The starting design is a 125-residue nanobody directed at an Actinomadura protein containing a CATRA-associated small protein domain. Every structure here is a prediction and every binding outcome is inferred from those structures, with nothing measured.

Target sequence: MERWPETSVREELLDLLNEIPRWRLPDDRWDRTEQYLRALDDALAARDIAELDAAAAGVELCCARRVTRLGEPSTVPPPEPVLERVNQLIHALEPTAPETPEDPLPEPPPVPS

Starting binder: QVQLQESGGGLVQAGGSLRLSCAASGRTSDISTMGWFRKAPGKEREFVAAIIVEIDYTYYADSVKGRFAFSRDNAKNTVYLQMNSLKPEDTAVYYCVANSDFGVRLGREDYYDYWGQGTQVTVSS

Numbering runs sequentially along each chain rather than following an antibody scheme. The binder sets CDR2 and CDR3 against a helical face of the target. In CDR2, Glu54 engages target Arg32 and Tyr36, Ile55 lies against target Ala57, Gly58 and Leu61, Tyr57 covers target Asp53 and Ala54, and Tyr59 rests on target Ala50. In CDR3, Phe102 and Val104 flank target Tyr36, and Arg105 pairs with target Glu51. Each design is compared with the parent sequence, meaning the best one so far.

## Design 1: position 52

p.Ile52Leu changes a CDR2 residue that only brushes target Tyr36 and Ala54. The prediction is that it makes the binder less potent than the parent sequence. Leu52 grazes Tyr36 alone, and binder Glu54 stops packing against that ring. Moving the side chain's branch point may disturb how the loop presents Glu54. Ile52 stays.

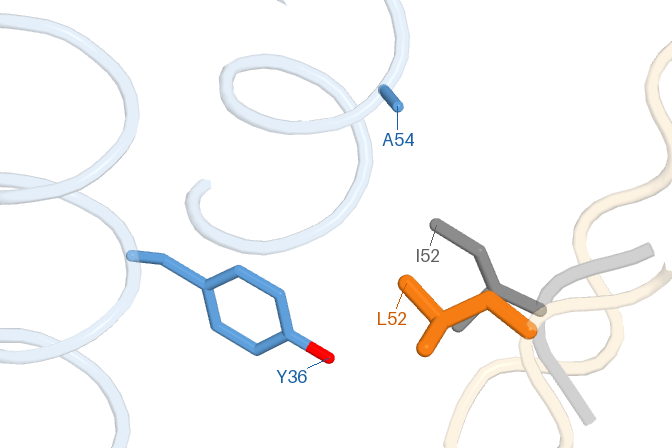
p.Ile52Leu beside target Tyr36 and Ala54, with the old side chain in gray, the new one in orange and target residues in blue. Here and below, any dashes link polar atoms that lie close in one sampled model; the text goes by what most predictions agree on, which may be fewer bonds.

## Design 2: position 102

p.Phe102Gln replaces the CDR3 ring that sits against target Arg32, Gln35 and Tyr36. With this substitution, binding is expected to drop sharply. The variant cannot be placed on the target with confidence, so its contacts are unknown. A flexible, polar amide probably cannot replace the broad nonpolar face of phenylalanine.

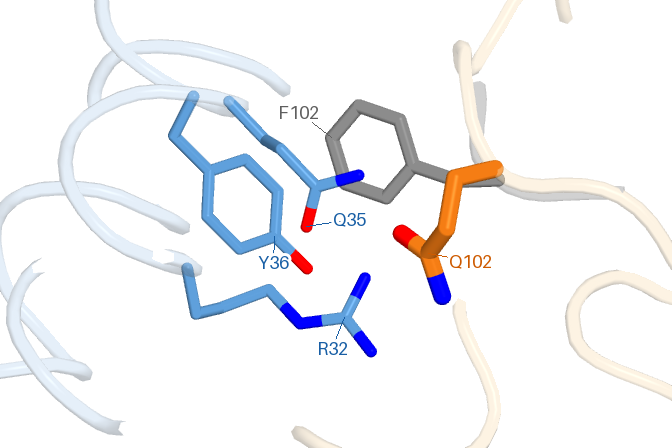
p.Phe102Gln, overlaid on the parent's pose, with target Arg32, Gln35 and Tyr36.

## Design 3: position 59

p.Tyr59Phe removes the hydroxyl from the CDR2 residue resting on target Ala50. The predicted change in binding is a large decrease. No reliable binding arrangement emerges. The parent's contacts do not explain this, since they include no hydrogen bond from that hydroxyl to the target.

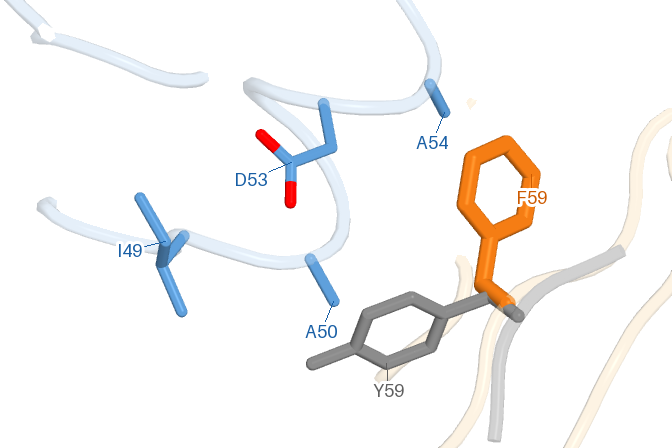
p.Tyr59Phe with target Ile49, Ala50, Asp53 and Ala54.

## Design 4: position 54

p.Glu54Ile replaces the binder's acid that forms a salt bridge with target Arg32 and both hydrogen-bonds to and lies against target Tyr36. Modelling says it greatly weakens the interface. The binder's placement becomes uncertain. Isoleucine can make neither polar interaction, which is the likely cost.

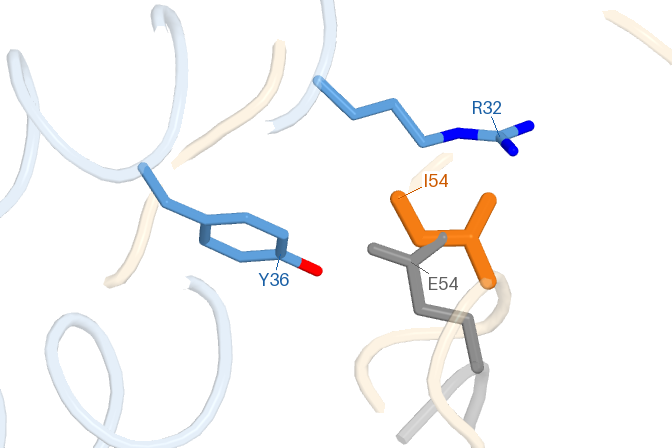
p.Glu54Ile with target Arg32 and Tyr36.

## Design 5: position 54

p.Glu54Thr puts a small polar residue in place of the same partner of target Arg32 and Tyr36. The computed verdict is a heavy loss, again without a dependable pose. Threonine can hydrogen-bond, but it is short and uncharged, so polarity alone appears insufficient here.

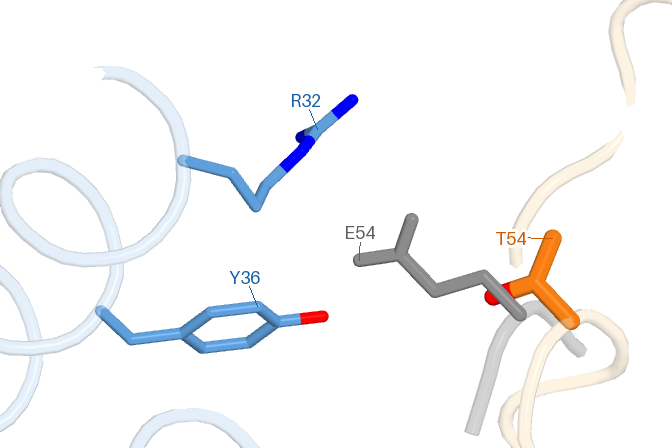
p.Glu54Thr, overlaid on the parent's pose, with target Arg32 and Tyr36.

## Design 6: position 105

p.Arg105Tyr changes the CDR3 residue that lies along target Glu51 and forms a salt bridge with it. It is predicted to leave the binder far less potent. The model finds no convincing fit. Tyrosine offers bulk but no positive charge, which suggests that the ion pair matters.

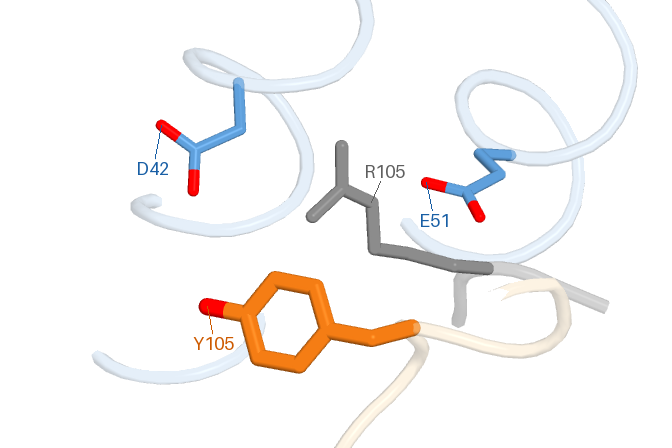
p.Arg105Tyr with target Asp42 and Glu51.

## Design 7: positions 30 and 108

p.Asp30Ser + p.Arg108Lys alters a CDR1 residue with no persistent target contact and a CDR3 residue that just grazes target Glu51. With both applied, binding is expected to rise. Ser30 remains off the interface, while Lys108 forms a salt bridge with Asp48 in a target loop. That pairing is a plausible reason, as is removing a negative charge when the target site is acidic, but neither substitution is tested alone.

Both enter the parent sequence. In its model, binder Ile55 rests on target Leu61, binder Tyr57 on target Ala54 and Ala57, and binder Val104 also reaches target Ala55.

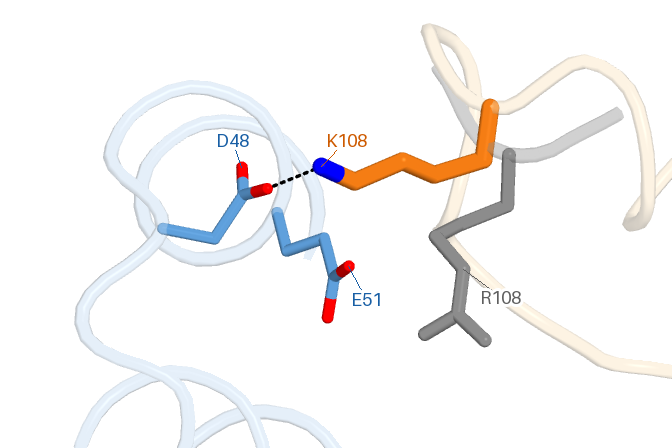
p.Arg108Lys with target Asp48 and Glu51.

## Design 8: position 53

p.Val53Leu enlarges a CDR2 residue that has no consistent contact with the target. Predicted binding is essentially unchanged. Leu53 also stays clear of the target, so the extra carbon presumably has nothing to add. The parent sequence keeps Val53.

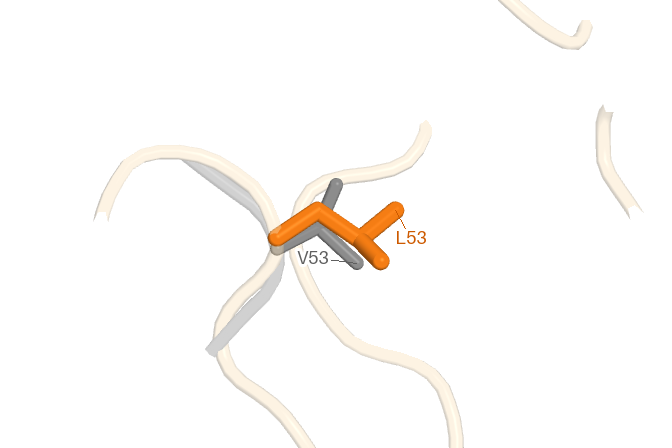
p.Val53Leu, with no target residue near enough to be drawn.

## Design 9: positions 102 and 104

p.Phe102Tyr + p.Val104Ile enlarges two CDR3 residues. Phe102 contacts target Arg32, Gln35 and Tyr36, while Val104 nestles among target Tyr36, Ala39, Glu51, Ala54 and Ala55. In the model, the pair severely weakens the interface. No pose is trustworthy. An added hydroxyl or an added carbon could crowd this closely fitted patch, but the loss cannot be assigned to either.

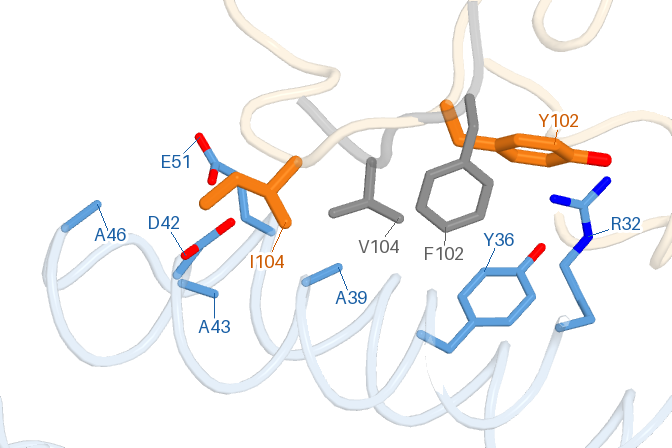
p.Phe102Tyr + p.Val104Ile, overlaid on the parent's pose, with target residues including Arg32, Tyr36, Ala39 and Glu51.

## Design 10: position 54

p.Glu54Lys reverses the charge of the binder residue that touches target Arg32 and Tyr36, through a salt bridge and a hydrogen bond respectively. The predicted result is a large loss, and the binder has no well-defined placement. Lysine removes the ion pair and probably repels Arg32 as well.

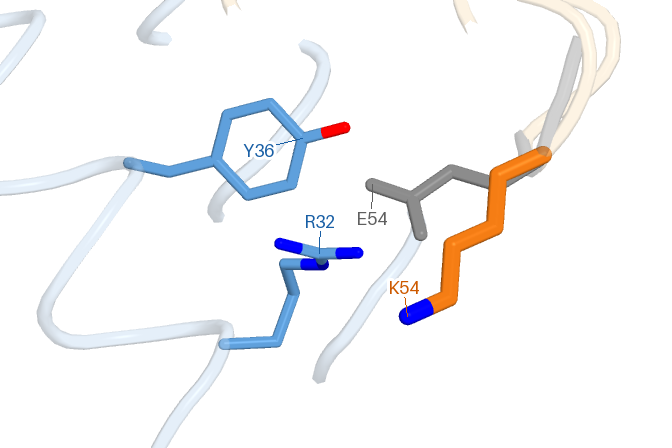
p.Glu54Lys, overlaid on the parent's pose, with target Arg32 and Tyr36.

## Design 11: position 57

p.Tyr57Glu replaces the CDR2 ring covering target Ala54 and Ala57. By prediction, it renders the binder much less potent. The complex cannot be modelled reliably. Alanines leave a low, nonpolar surface that suits a flat ring, whereas glutamate would likely cover it poorly and bring a negative charge near target Asp53.

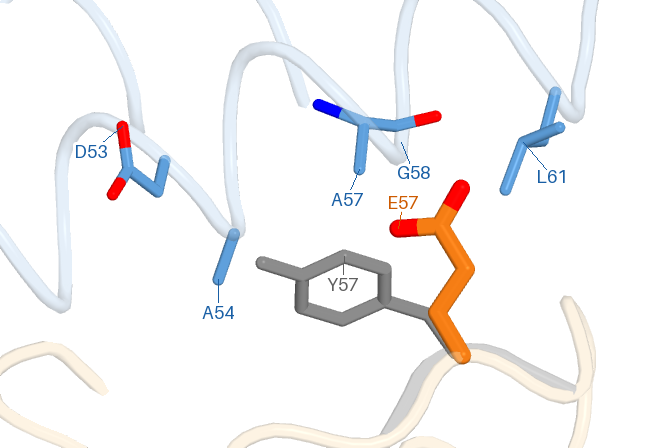
p.Tyr57Glu, overlaid on the parent's pose, with target Asp53, Ala54, Ala57, Gly58 and Leu61.

## Design 12: positions 54 and 55

p.Glu54Thr + p.Ile55Pro changes the binder's partner for target Arg32 and Tyr36 together with its neighbor, which leans on target Leu61. When both are applied, expected binding falls steeply, and the pose is unresolved. Proline may distort the loop, but p.Glu54Thr alone already gave a large predicted loss, so this design says little about proline itself.

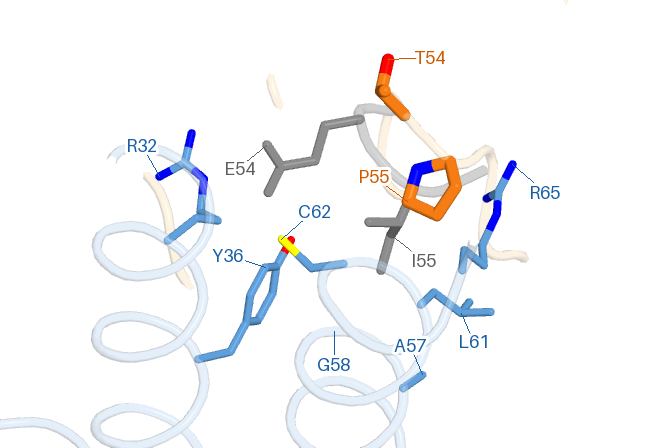
p.Glu54Thr + p.Ile55Pro, overlaid on the parent's pose, with target residues including Arg32, Tyr36, Gly58 and Leu61.

## Design 13: position 55

p.Ile55Lys puts a charge on the CDR2 residue that meets target Leu61. The computed effect on binding is a large decrease. No credible arrangement is found. Lysine probably gives up a compact hydrophobic contact, and its charge may sit badly near target Arg65.

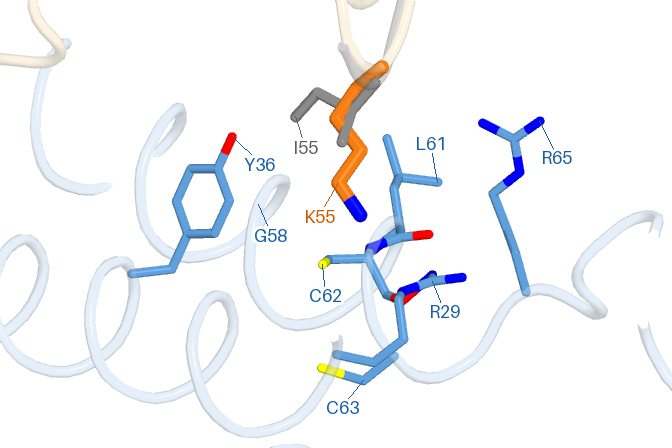
p.Ile55Lys, overlaid on the parent's pose, with target residues including Gly58, Leu61 and Arg65.

## Design 14: position 59

p.Tyr59Met exchanges the binder's ring on target Ala50 for a flexible thioether chain. Modelling indicates that it strengthens the interface. Met59 touches the same alanine and may mould to it more easily. Neither the ring nor the hydroxyl seems required, though the contacts leave open why methionine and phenylalanine fare so differently. Met59 joins the parent sequence.

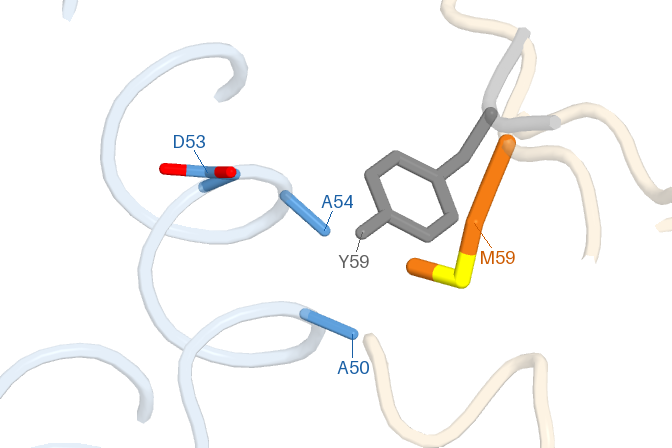
p.Tyr59Met with target Ala50, Asp53 and Ala54.

## Design 15: position 54

p.Glu54Asp shortens by one carbon the binder's acid that pairs with target Arg32, hydrogen-bonds to target Tyr36 and nestles against both. The computed verdict is a loss, though a milder one than for the other replacements here. Asp54 keeps the salt bridge and hydrogen bond but loses the packing. The charge seems to secure the pose, with glutamate's length adding a closer fit. Glu54 stays.

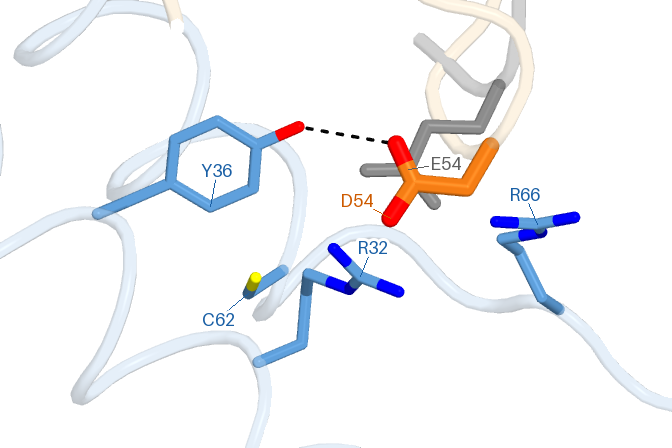
p.Glu54Asp with target Arg32, Tyr36, Cys62 and Arg66.

## Design 16: position 32

p.Ser32Phe puts a ring at a CDR1 position that has no lasting contact with the target. It is predicted to make the binder more potent than the parent sequence. Binder Phe32 lightly touches target Arg32 and Tyr36, and binder Phe102 gains a contact with target Ala39. Because the direct contact is slight, the ring may help mainly by settling CDR3 against the target. The substitution is kept.

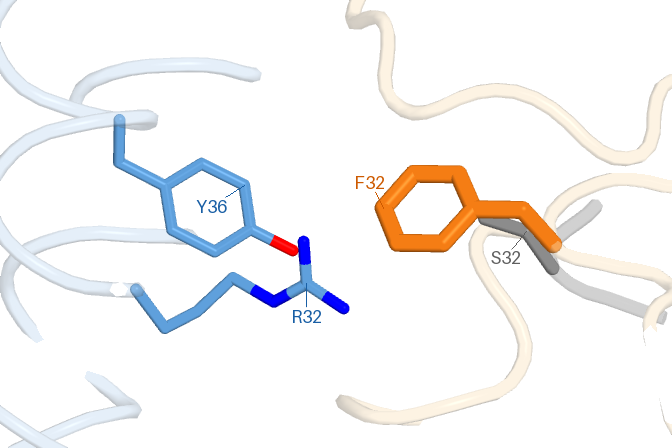
The binder's p.Ser32Phe with target Arg32 and Tyr36.

## The final design and what the target favors

The best design overall carries p.Asp30Ser + p.Ser32Phe + p.Tyr59Met + p.Arg108Lys. Its interface is modelled with confidence, and its predicted binding is far better than that of the starting design.

Final binder: QVQLQESGGGLVQAGGSLRLSCAASGRTSSIFTMGWFRKAPGKEREFVAAIIVEIDYTMYADSVKGRFAFSRDNAKNTVYLQMNSLKPEDTAVYYCVANSDFGVRLGKEDYYDYWGQGTQVTVSS

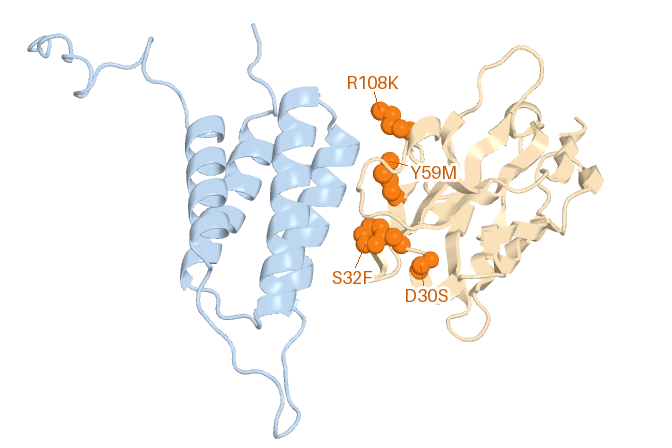
The whole final complex, with the target in pale blue, the binder in pale orange and side chains that differ from the start as orange spheres.

The predictions favor a nonpolar center with matched charges on either side. At one side, target Arg32 and Tyr36 call for an acid at binder position 54, preferably glutamate. At the other, target Glu51 favors the binder's Arg105, and target Asp48 pairs with Lys108, whose benefit is seen only together with Ser30.

Between them, the modelled interface rests on the binder's Phe102 and Val104 around target Tyr36, an aromatic Tyr57 over target Ala54 and Ala57, and a hydrophobic Ile55 against target Leu61. Methionine is the preferred residue of those tried at binder position 59, and the binder's Phe32 is a useful addition at the rim.

The predictions argue against neutralizing or reversing the acid at binder position 54, removing the charge at 105, introducing lysine at 55, glutamate at 57 or glutamine at 102, and enlarging 102 and 104 together. Even conservative substitutions deserve care, since leucine at 52 lowers predicted binding and phenylalanine at 59 lowers it greatly.